Side-chain edits in a minibinder against a GIY-YIG domain protein

The target is a GIY-YIG domain-containing protein from Pseudomonadota, possibly one domain of it: MNFTKKYKGDLYEFFLDLKRWRKFKTRHNLKWQKLRFGDASHASVPKERGIYAFTVELAPSKLPMHGYILYMGITGDTSSANLYKRYAQYLRQMKNKVGRPRVSMFLENWSDDLFFNFVPLPNPKVDLRKLEDAFLDAVIPPINIKDFSAEITAVRRAAF

The starting binder has 64 residues: LPKKSVDMPLEEFAALLRREFPGLTFEEGKAELRRRGYRIVFFDSPDVEDDREWVRLRYVGPPQ

Modelled complex:
Amino acid sequence: MNFTKKYKGDLYEFFLDLKRWRKFKTRHNLKWQKLRFGDASHASVPKERGIYAFTVELAPSKLPMHGYILYMGITGDTSSANLYKRYAQYLRQMKNKVGRPRVSMFLENWSDDLFFNFVPLPNPKVDLRKLEDAFLDAVIPPINIKDFSAEITAVRRAAF
Amino acid sequence: LPKKSVDMPLEEFAALLRREFPGLTFEEGKAELRRRGYRIVFFDSPDVEDDREWVRLRYVGPPQ
């Protein structure tokens, strides 16, 4: 199925669950770094294990700055991959216009306003899977969680 | 059905649903898993050369 043709529209729904958001806790010092997604930023991505999140963030213009967390993941937990290699995978998909449908959806819809946020966590004793689950439980990123196949024709115009 | 977190490619997840819930559609099978207390998460494979969609099935129990 070509999700990008079916989901490409002007409008998208996001949810904020403040109760879940406020319960997010971790003993780790998460120093988030942010790069505009694209080829130019790749050299600034460290070759380390860690956690990452894609955000859409509207640059200041005639509206206030705002943004949303779309999709998150981890790298280097059970493989020799890292943030740098994961970033390269996303760049390949953006260039080749083929790959995972959910990733294609945000690469095509928000590419001009897309940011890669990451935290390098080189200490292998840091349980990335546990961090990922905690993040998902708190934020419920729509691209990771929402079921778009049942609502494909209903996604058009929704107020935030 | 697993009581722990299980990761699999989307094709294996679809096969799991067909096996566990014969007669249900893919969408109905997902709904049944959620009713039974499972969260369904779509995520990246640990292998950056694997461009398949992956699914994590995690038992989170009923709300409360």
């Amino acid at each position: 199925m070509n999700f990008t043709k079916k989901y490409k529209g002007d409008l998208y729904e996001f949810f904020l669950d403040l109760k879940r958001w406020r319960k997010f806790k971790t003993r780790h010092n998460l120093k988030w770094q942010k790069l505009r997604f694209g080829d130019a930023s790749h050299a600034s991505v460290p070759k380390e294990r860690g956690i990452y999140a894609f955000t859409v963030e509207l640059a200041p213009s005639k509206l206030p700055m705002h943004g949303y967390i779309l999709y998150m993941g981890i790298t280097g937990d059970t493989s020799s991959a890292n943030l740098y290699k994961r970033y390269a995978q996303y760049l390949r998909q953006m260039k080749n216009k083929v790959g995972r449908p959910r990733v294609s959806m945000f690469l095509e819809n928000w590419s001009d306003d897309l940011f890669f946020n990451f935290v390098p966590l080189p200490n292998p004793k840091v349980d990335l899977r546990k961090l990922e689950d905690a993040f998902l439980d708190a934020v419920i990123p729509p691209i990771n969680i929402k079921d778009f196949s049942a609502e494909i024709t209903a996604v058009r115009r929704a107020a935030f | 059905l697993p009581k722990k977190s299980v990761d699999m490619p989307l094709e294996e997840f679809a096969a799991l649903l067909r096996r566990e819930f014969p007669g249900l559609t893919f969408e109905e099978g997902k709904a049944e898993l959620r009713r039974r207390g499972y969260r369904i998460v779509f995520f990246d494979s640990p292998d950056v050369e694997d461009d398949r969609e992956w699914v994590r099935l995690r038992y989170v129990g009923p709300p409360q």

The target's site includes a basic region (Arg86, Arg100, Arg102) with nearby tyrosines, an acidic helix face (Glu132, Asp133, Asp137), and a stretch from Asn144 to Ser149. All structures and effects on binding here are a model's plausible estimates, and none has been measured. Each step edits the template, meaning the best binder so far.

Step 1. What happens with Arg19 to Glu and Val48 to Pro?

Result: The pair is predicted to be very damaging, and the binder cannot be placed reliably. Loop residue Val48 lies against the target's Lys85, Arg86 and Gln89, and its backbone hydrogen bonds to Gln89 and Arg92. Proline may disrupt this loop, but the edit at Arg19, which has no lasting target contact, could also contribute.

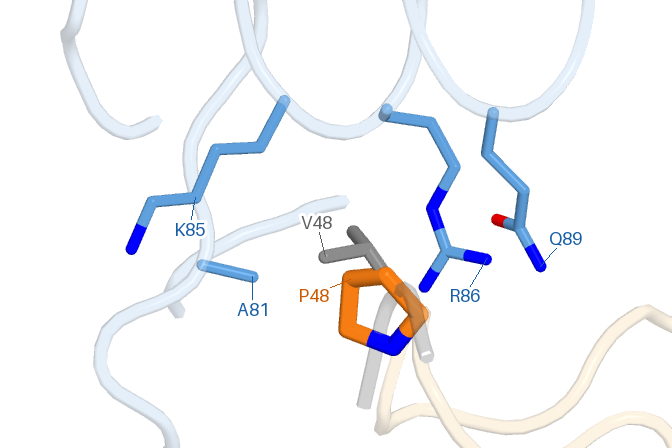
Val48 to Pro, with the old side chain gray, the new one orange, and target Lys85, Arg86 and Gln89 blue. Dashes in these pictures mark polar contacts in a single prediction; some don't hold up in repeat predictions, and the text doesn't count them.

Step 2. How does Val48 to Met fare?

Result: The modelled interface deteriorates. Methionine keeps valine's packing partners and adds target Ala81, but loses the backbone hydrogen bonds. Compact valine probably holds the loop in a more suitable shape.

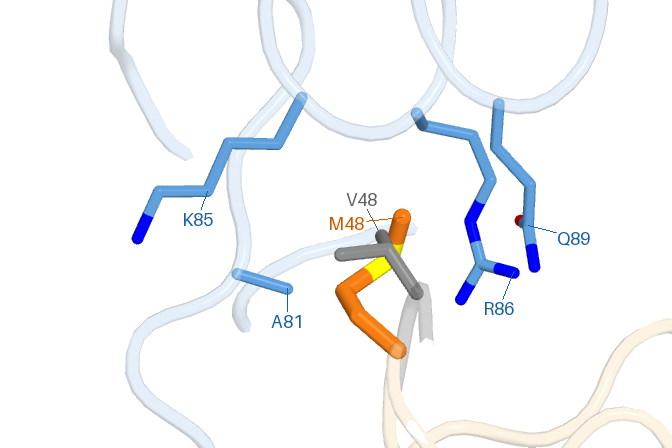
Val48 to Met, beside target Ala81, Lys85, Arg86 and Gln89.

Step 3. What does Arg56 to Thr do?

Result: It is strongly disfavored by the calculation, which finds no dependable pose. From the third strand, Arg56 forms salt bridges with target Glu132 and Asp133. Short, neutral threonine presumably cannot replace them.

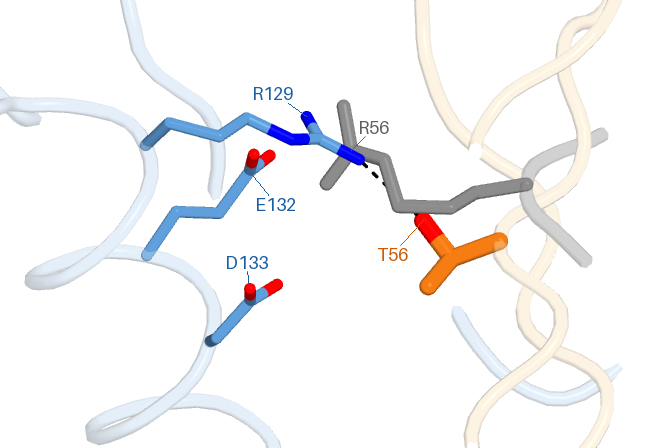
Arg56 to Thr, with target Arg129, Glu132 and Asp133.

Step 4. What follows from Phe26 to Tyr and Val41 to Tyr?

Result: The modelled interface improves, and both edits enter the template. In the second helix, Phe26 has no steady partner, whereas Tyr26 hydrogen bonds to target Asp147 and rests against Ser149. In the second strand, Tyr41 keeps valine's contact with target Leu136 and adds hydrogen bonds to Arg20 and Asp137. Either new hydroxyl, or both, could explain the gain.

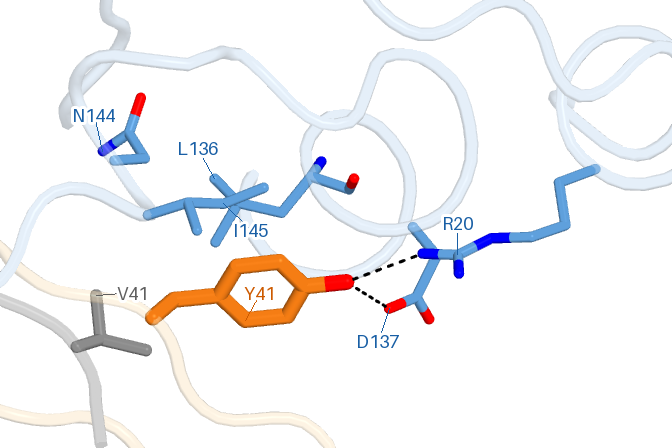
Val41 to Tyr, near target Arg20, Leu136 and Asp137.

Step 5. What is the effect of Phe43 to Thr?

Result: The edit is predicted to be advantageous and is kept. Phenylalanine, in the second strand, presses against target Glu132 and Leu136, while threonine only grazes Tyr71 and Glu132. The smaller residue may let its neighbors settle: binder Asp44 now packs against target Arg86, though no longer against Tyr90.

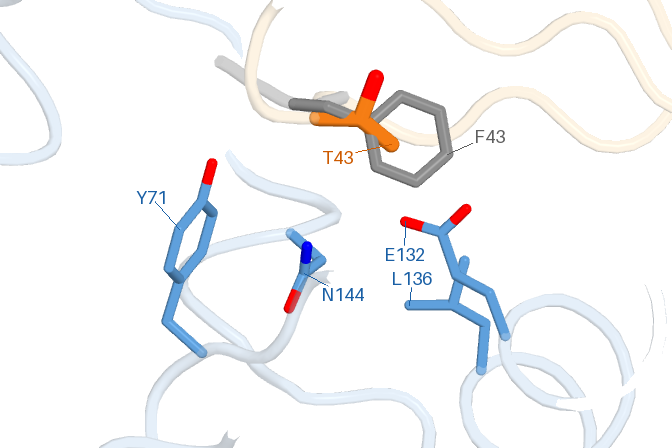
Phe43 to Thr, with target Tyr71, Glu132 and Leu136.

Step 6. How do Ile40 to Val and Asp51 to Ser fare?

Result: The calculation disfavors them. Strand position 40 goes from brushing target Asn144 to packing against Phe148, but loop position 51 gives up its hydrogen bond to target Gln89. That loss may matter, though neither edit is tested alone.

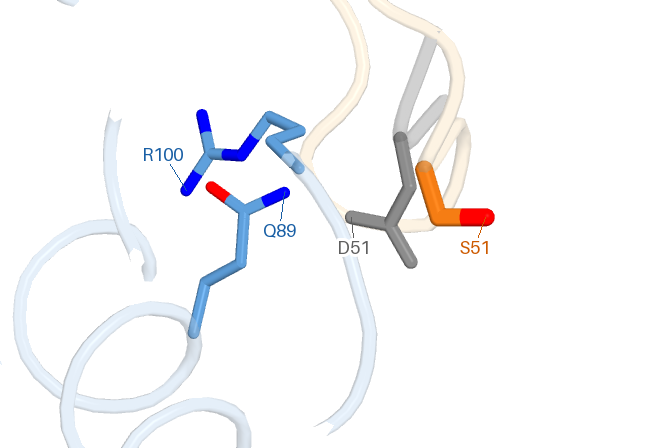
Asp51 to Ser, near target Gln89 and Arg100.

Step 7. What happens with Glu53 to Asp?

Result: It is favored by the calculation and joins the template. Glutamate in this loop forms a salt bridge with target Arg102, while aspartate pairs with both Arg100 and Arg102. The backbone of binder Thr43 also gains a hydrogen bond to target Arg100. The shorter side chain seems to position the same charge better.

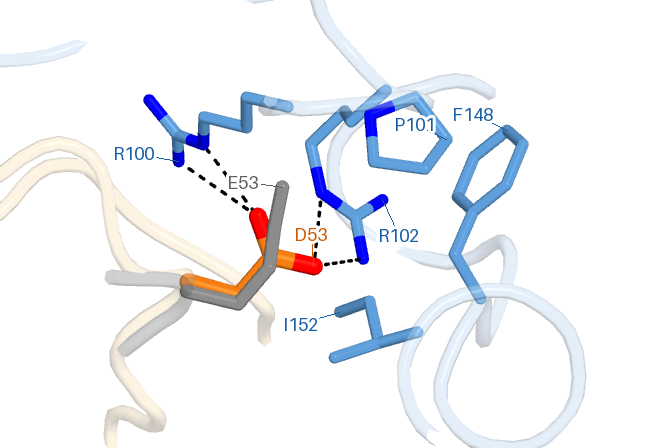
Glu53 to Asp, beside target Arg100 and Arg102.

Step 8. What does Arg58 to Tyr do?

Result: The modelled interface deteriorates sharply. Arg58, in the third strand, forms salt bridges with target Asp133 and Asp137, whereas tyrosine merely leans on Asp133. Binder Tyr41 loses its hydrogen bonds too. This acidic face appears to need a positive partner.

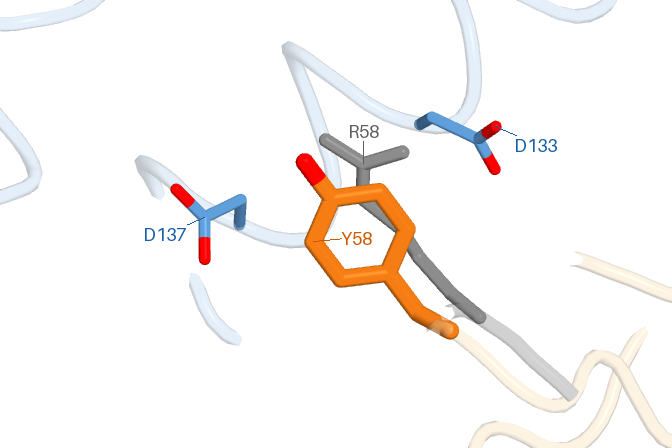
Arg58 to Tyr, with target Asp133 and Asp137.

Step 9. How does Asp7 to Thr fare?

Result: It is predicted to be tolerated, ranking about level with the template, which keeps Asp7. This first-strand position trades a salt bridge with target Arg129 for packing against it, suggesting that the charge is dispensable.

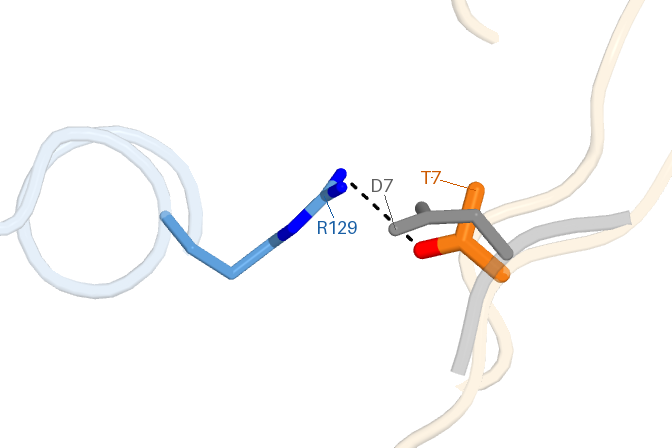
Asp7 to Thr, beside target Arg129.

Step 10. What follows from Thr43 to Gln and Glu49 to Asp?

Result: Together they are predicted to be damaging. Gln43 hydrogen bonds to target Glu132 but loses the backbone bond to Arg100. In the loop, Asp49 lacks glutamate's salt bridge with target Arg92, perhaps for want of reach. Either loss could be responsible.

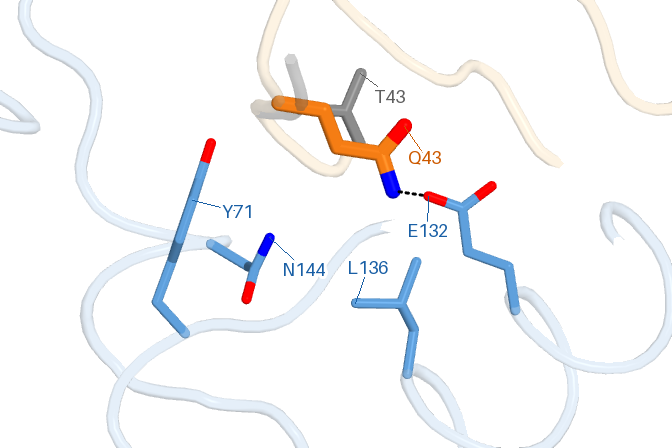
Thr43 to Gln, near target Tyr71, Glu132 and Leu136.

Step 11. What about Phe42 to Gln with Arg58 to His?

Result: The pair is disfavored by the calculation. Phe42, in the second strand, lies against target Arg102 and Asn144 through Asp147. Glutamine keeps the backbone bonds to Asn144 and hydrogen bonds to Arg102, but sheds most of that packing. His58 replaces salt bridges to target Asp133 and Asp137 with hydrogen bonds. Both changes plausibly carry a cost.

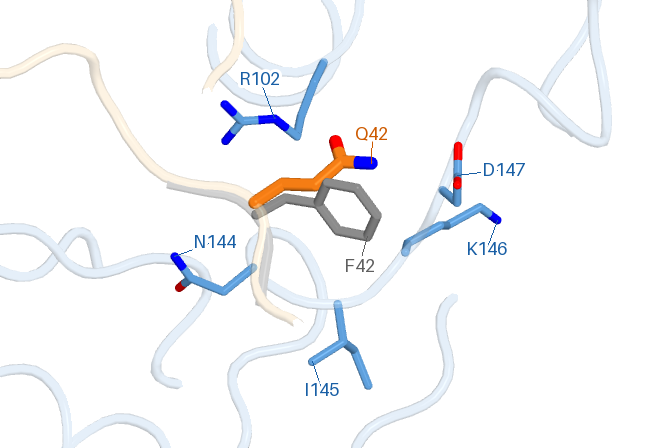
Phe42 to Gln, with target Arg102 and Asn144 through Asp147.

Step 12. What happens with Arg39 to Glu and Asp44 to Met?

Result: The modelled interface deteriorates greatly. Strand position 39 turns a salt bridge with target Asp137 into a meeting of like charges. Loop residue Asp44 hydrogen bonds to target Tyr52, Tyr71 and Tyr90 and pairs with Arg86 and Arg100, while methionine's side chain offers only packing. Both edits remove complementary charge, and their shares cannot be separated.

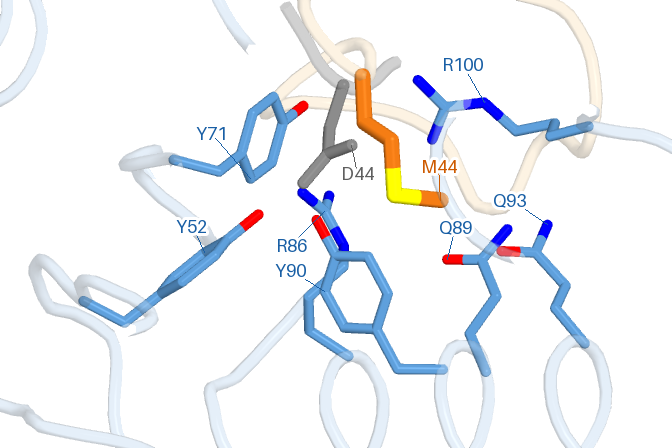
Asp44 to Met, among target Tyr52, Tyr71, Arg86, Tyr90 and Arg100.

Step 13. What is the effect of Lys30 to Arg?

Result: It is predicted to be damaging. Lysine, in the second helix, forms a salt bridge with target Asp147, but arginine only skims Ile145 and Asp147. Binder Leu10 and Tyr26 also lose contact with target Ser149, so the bulkier group may fit poorly despite its equal charge.

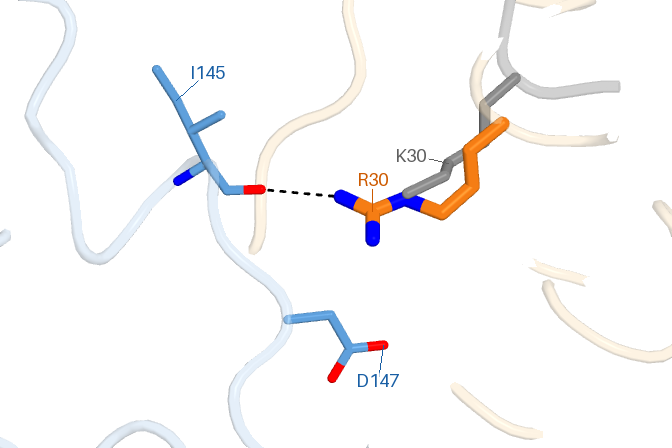
Lys30 to Arg, near target Ile145 and Asp147.

Step 14. How does Asp44 to Ser fare?

Result: The calculation strongly disfavors it. Serine hydrogen bonds to target Tyr71, Tyr90 and Arg100, but the bond to Tyr52 and the salt bridges disappear. Polarity without charge appears insufficient in this pocket.

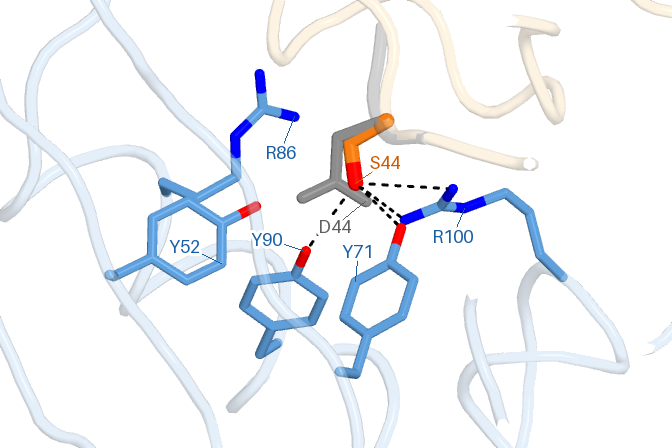
Asp44 to Ser, with target Tyr52, Tyr71, Arg86, Tyr90 and Arg100.

Step 15. What follows from Leu10 to His and Ser45 to Tyr?

Result: The combination is predicted to be severely damaging, and the binder shifts on the target. Position 10, in the first helix, swaps packing against target Ser149 for a hydrogen bond to Asp147. Loop position 45 loses its backbone bond to target Arg86. Tyrosine's bulk may displace the loop, though histidine could also drive the shift.

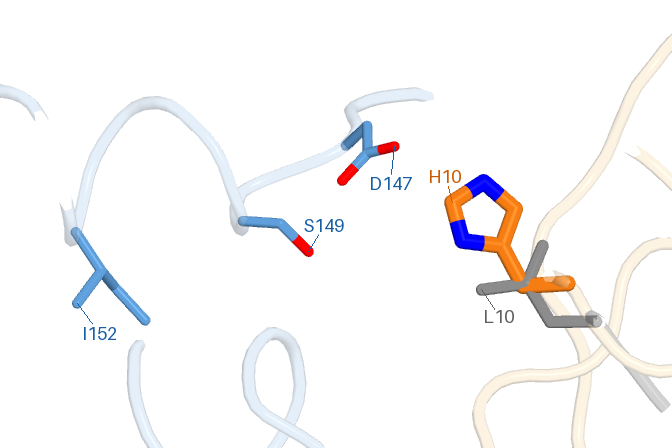
Leu10 to His, beside target Asp147, Ser149 and Ile152.

Step 16. What does Asp44 to Tyr do?

Result: It is heavily disfavored by the calculation, and no trustworthy placement emerges. A large neutral ring probably cannot fit where aspartate engages the target's tyrosines and arginines.

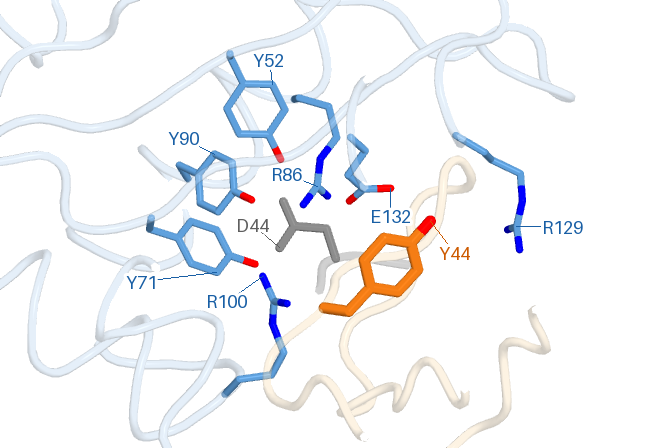
Asp44 to Tyr, among target Tyr52, Tyr71, Arg86, Tyr90 and Arg100.

Step 17. What about Glu11 to Leu with Ile40 to Leu?

Result: These edits are predicted to be very damaging, leaving the pose uncertain. In the template, helix residue Glu11 has no stable target contact, and Ile40 only brushes target Asn144 and Ile145. The contacts do not explain this outcome.

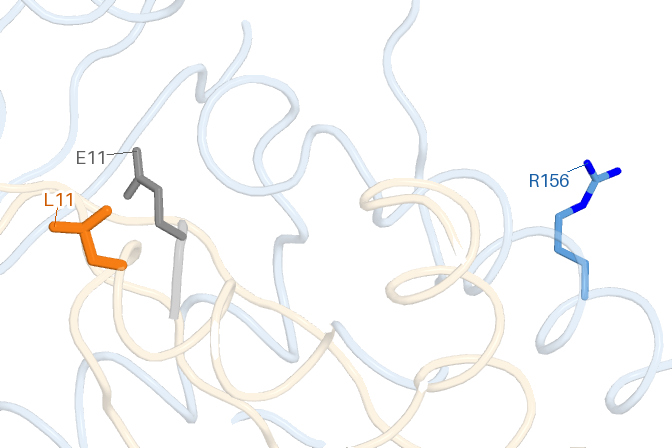
Glu11 to Leu, with target Arg156.

The best design overall comes from step 7 and carries Phe26 to Tyr, Val41 to Tyr, Phe43 to Thr and Glu53 to Asp. It ranks far above the start, with a confidently predicted interface.

Its sequence is: LPKKSVDMPLEEFAALLRREFPGLTYEEGKAELRRRGYRIYFTDSPDVEDDRDWVRLRYVGPPQ

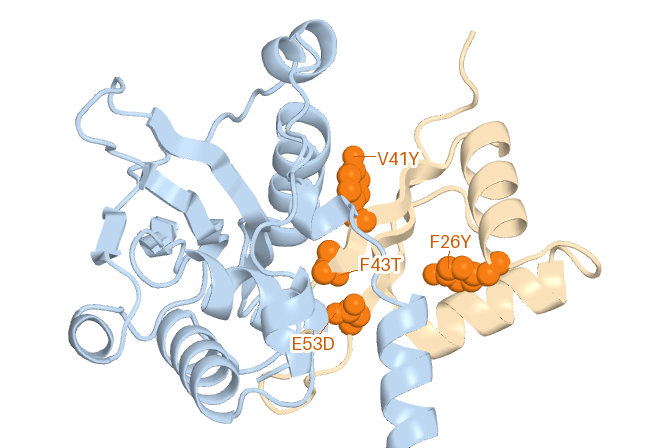
The final complex, with the target pale blue, the binder pale orange, and side chains that differ from the start as orange spheres.

The predictions favor a binder that matches both charged regions of this target. Aspartates at binder positions 44 and 53 suit the basic region, and arginines at 56 and 58 suit the acidic helix. Around these, the preferred design has Phe42 for broad packing, a small threonine at 43, valine at 48, lysine at 30, and hydrogen-bonding tyrosines at 26 and 41, which are tested only together. The charge at position 7 appears optional.

The calculations argue against neutral replacements at 44, 56 or 58, methionine at 48 and arginine at 30. Paired edits also suggest, less certainly, avoiding an acid at 39, bulk at 45 and proline at 48.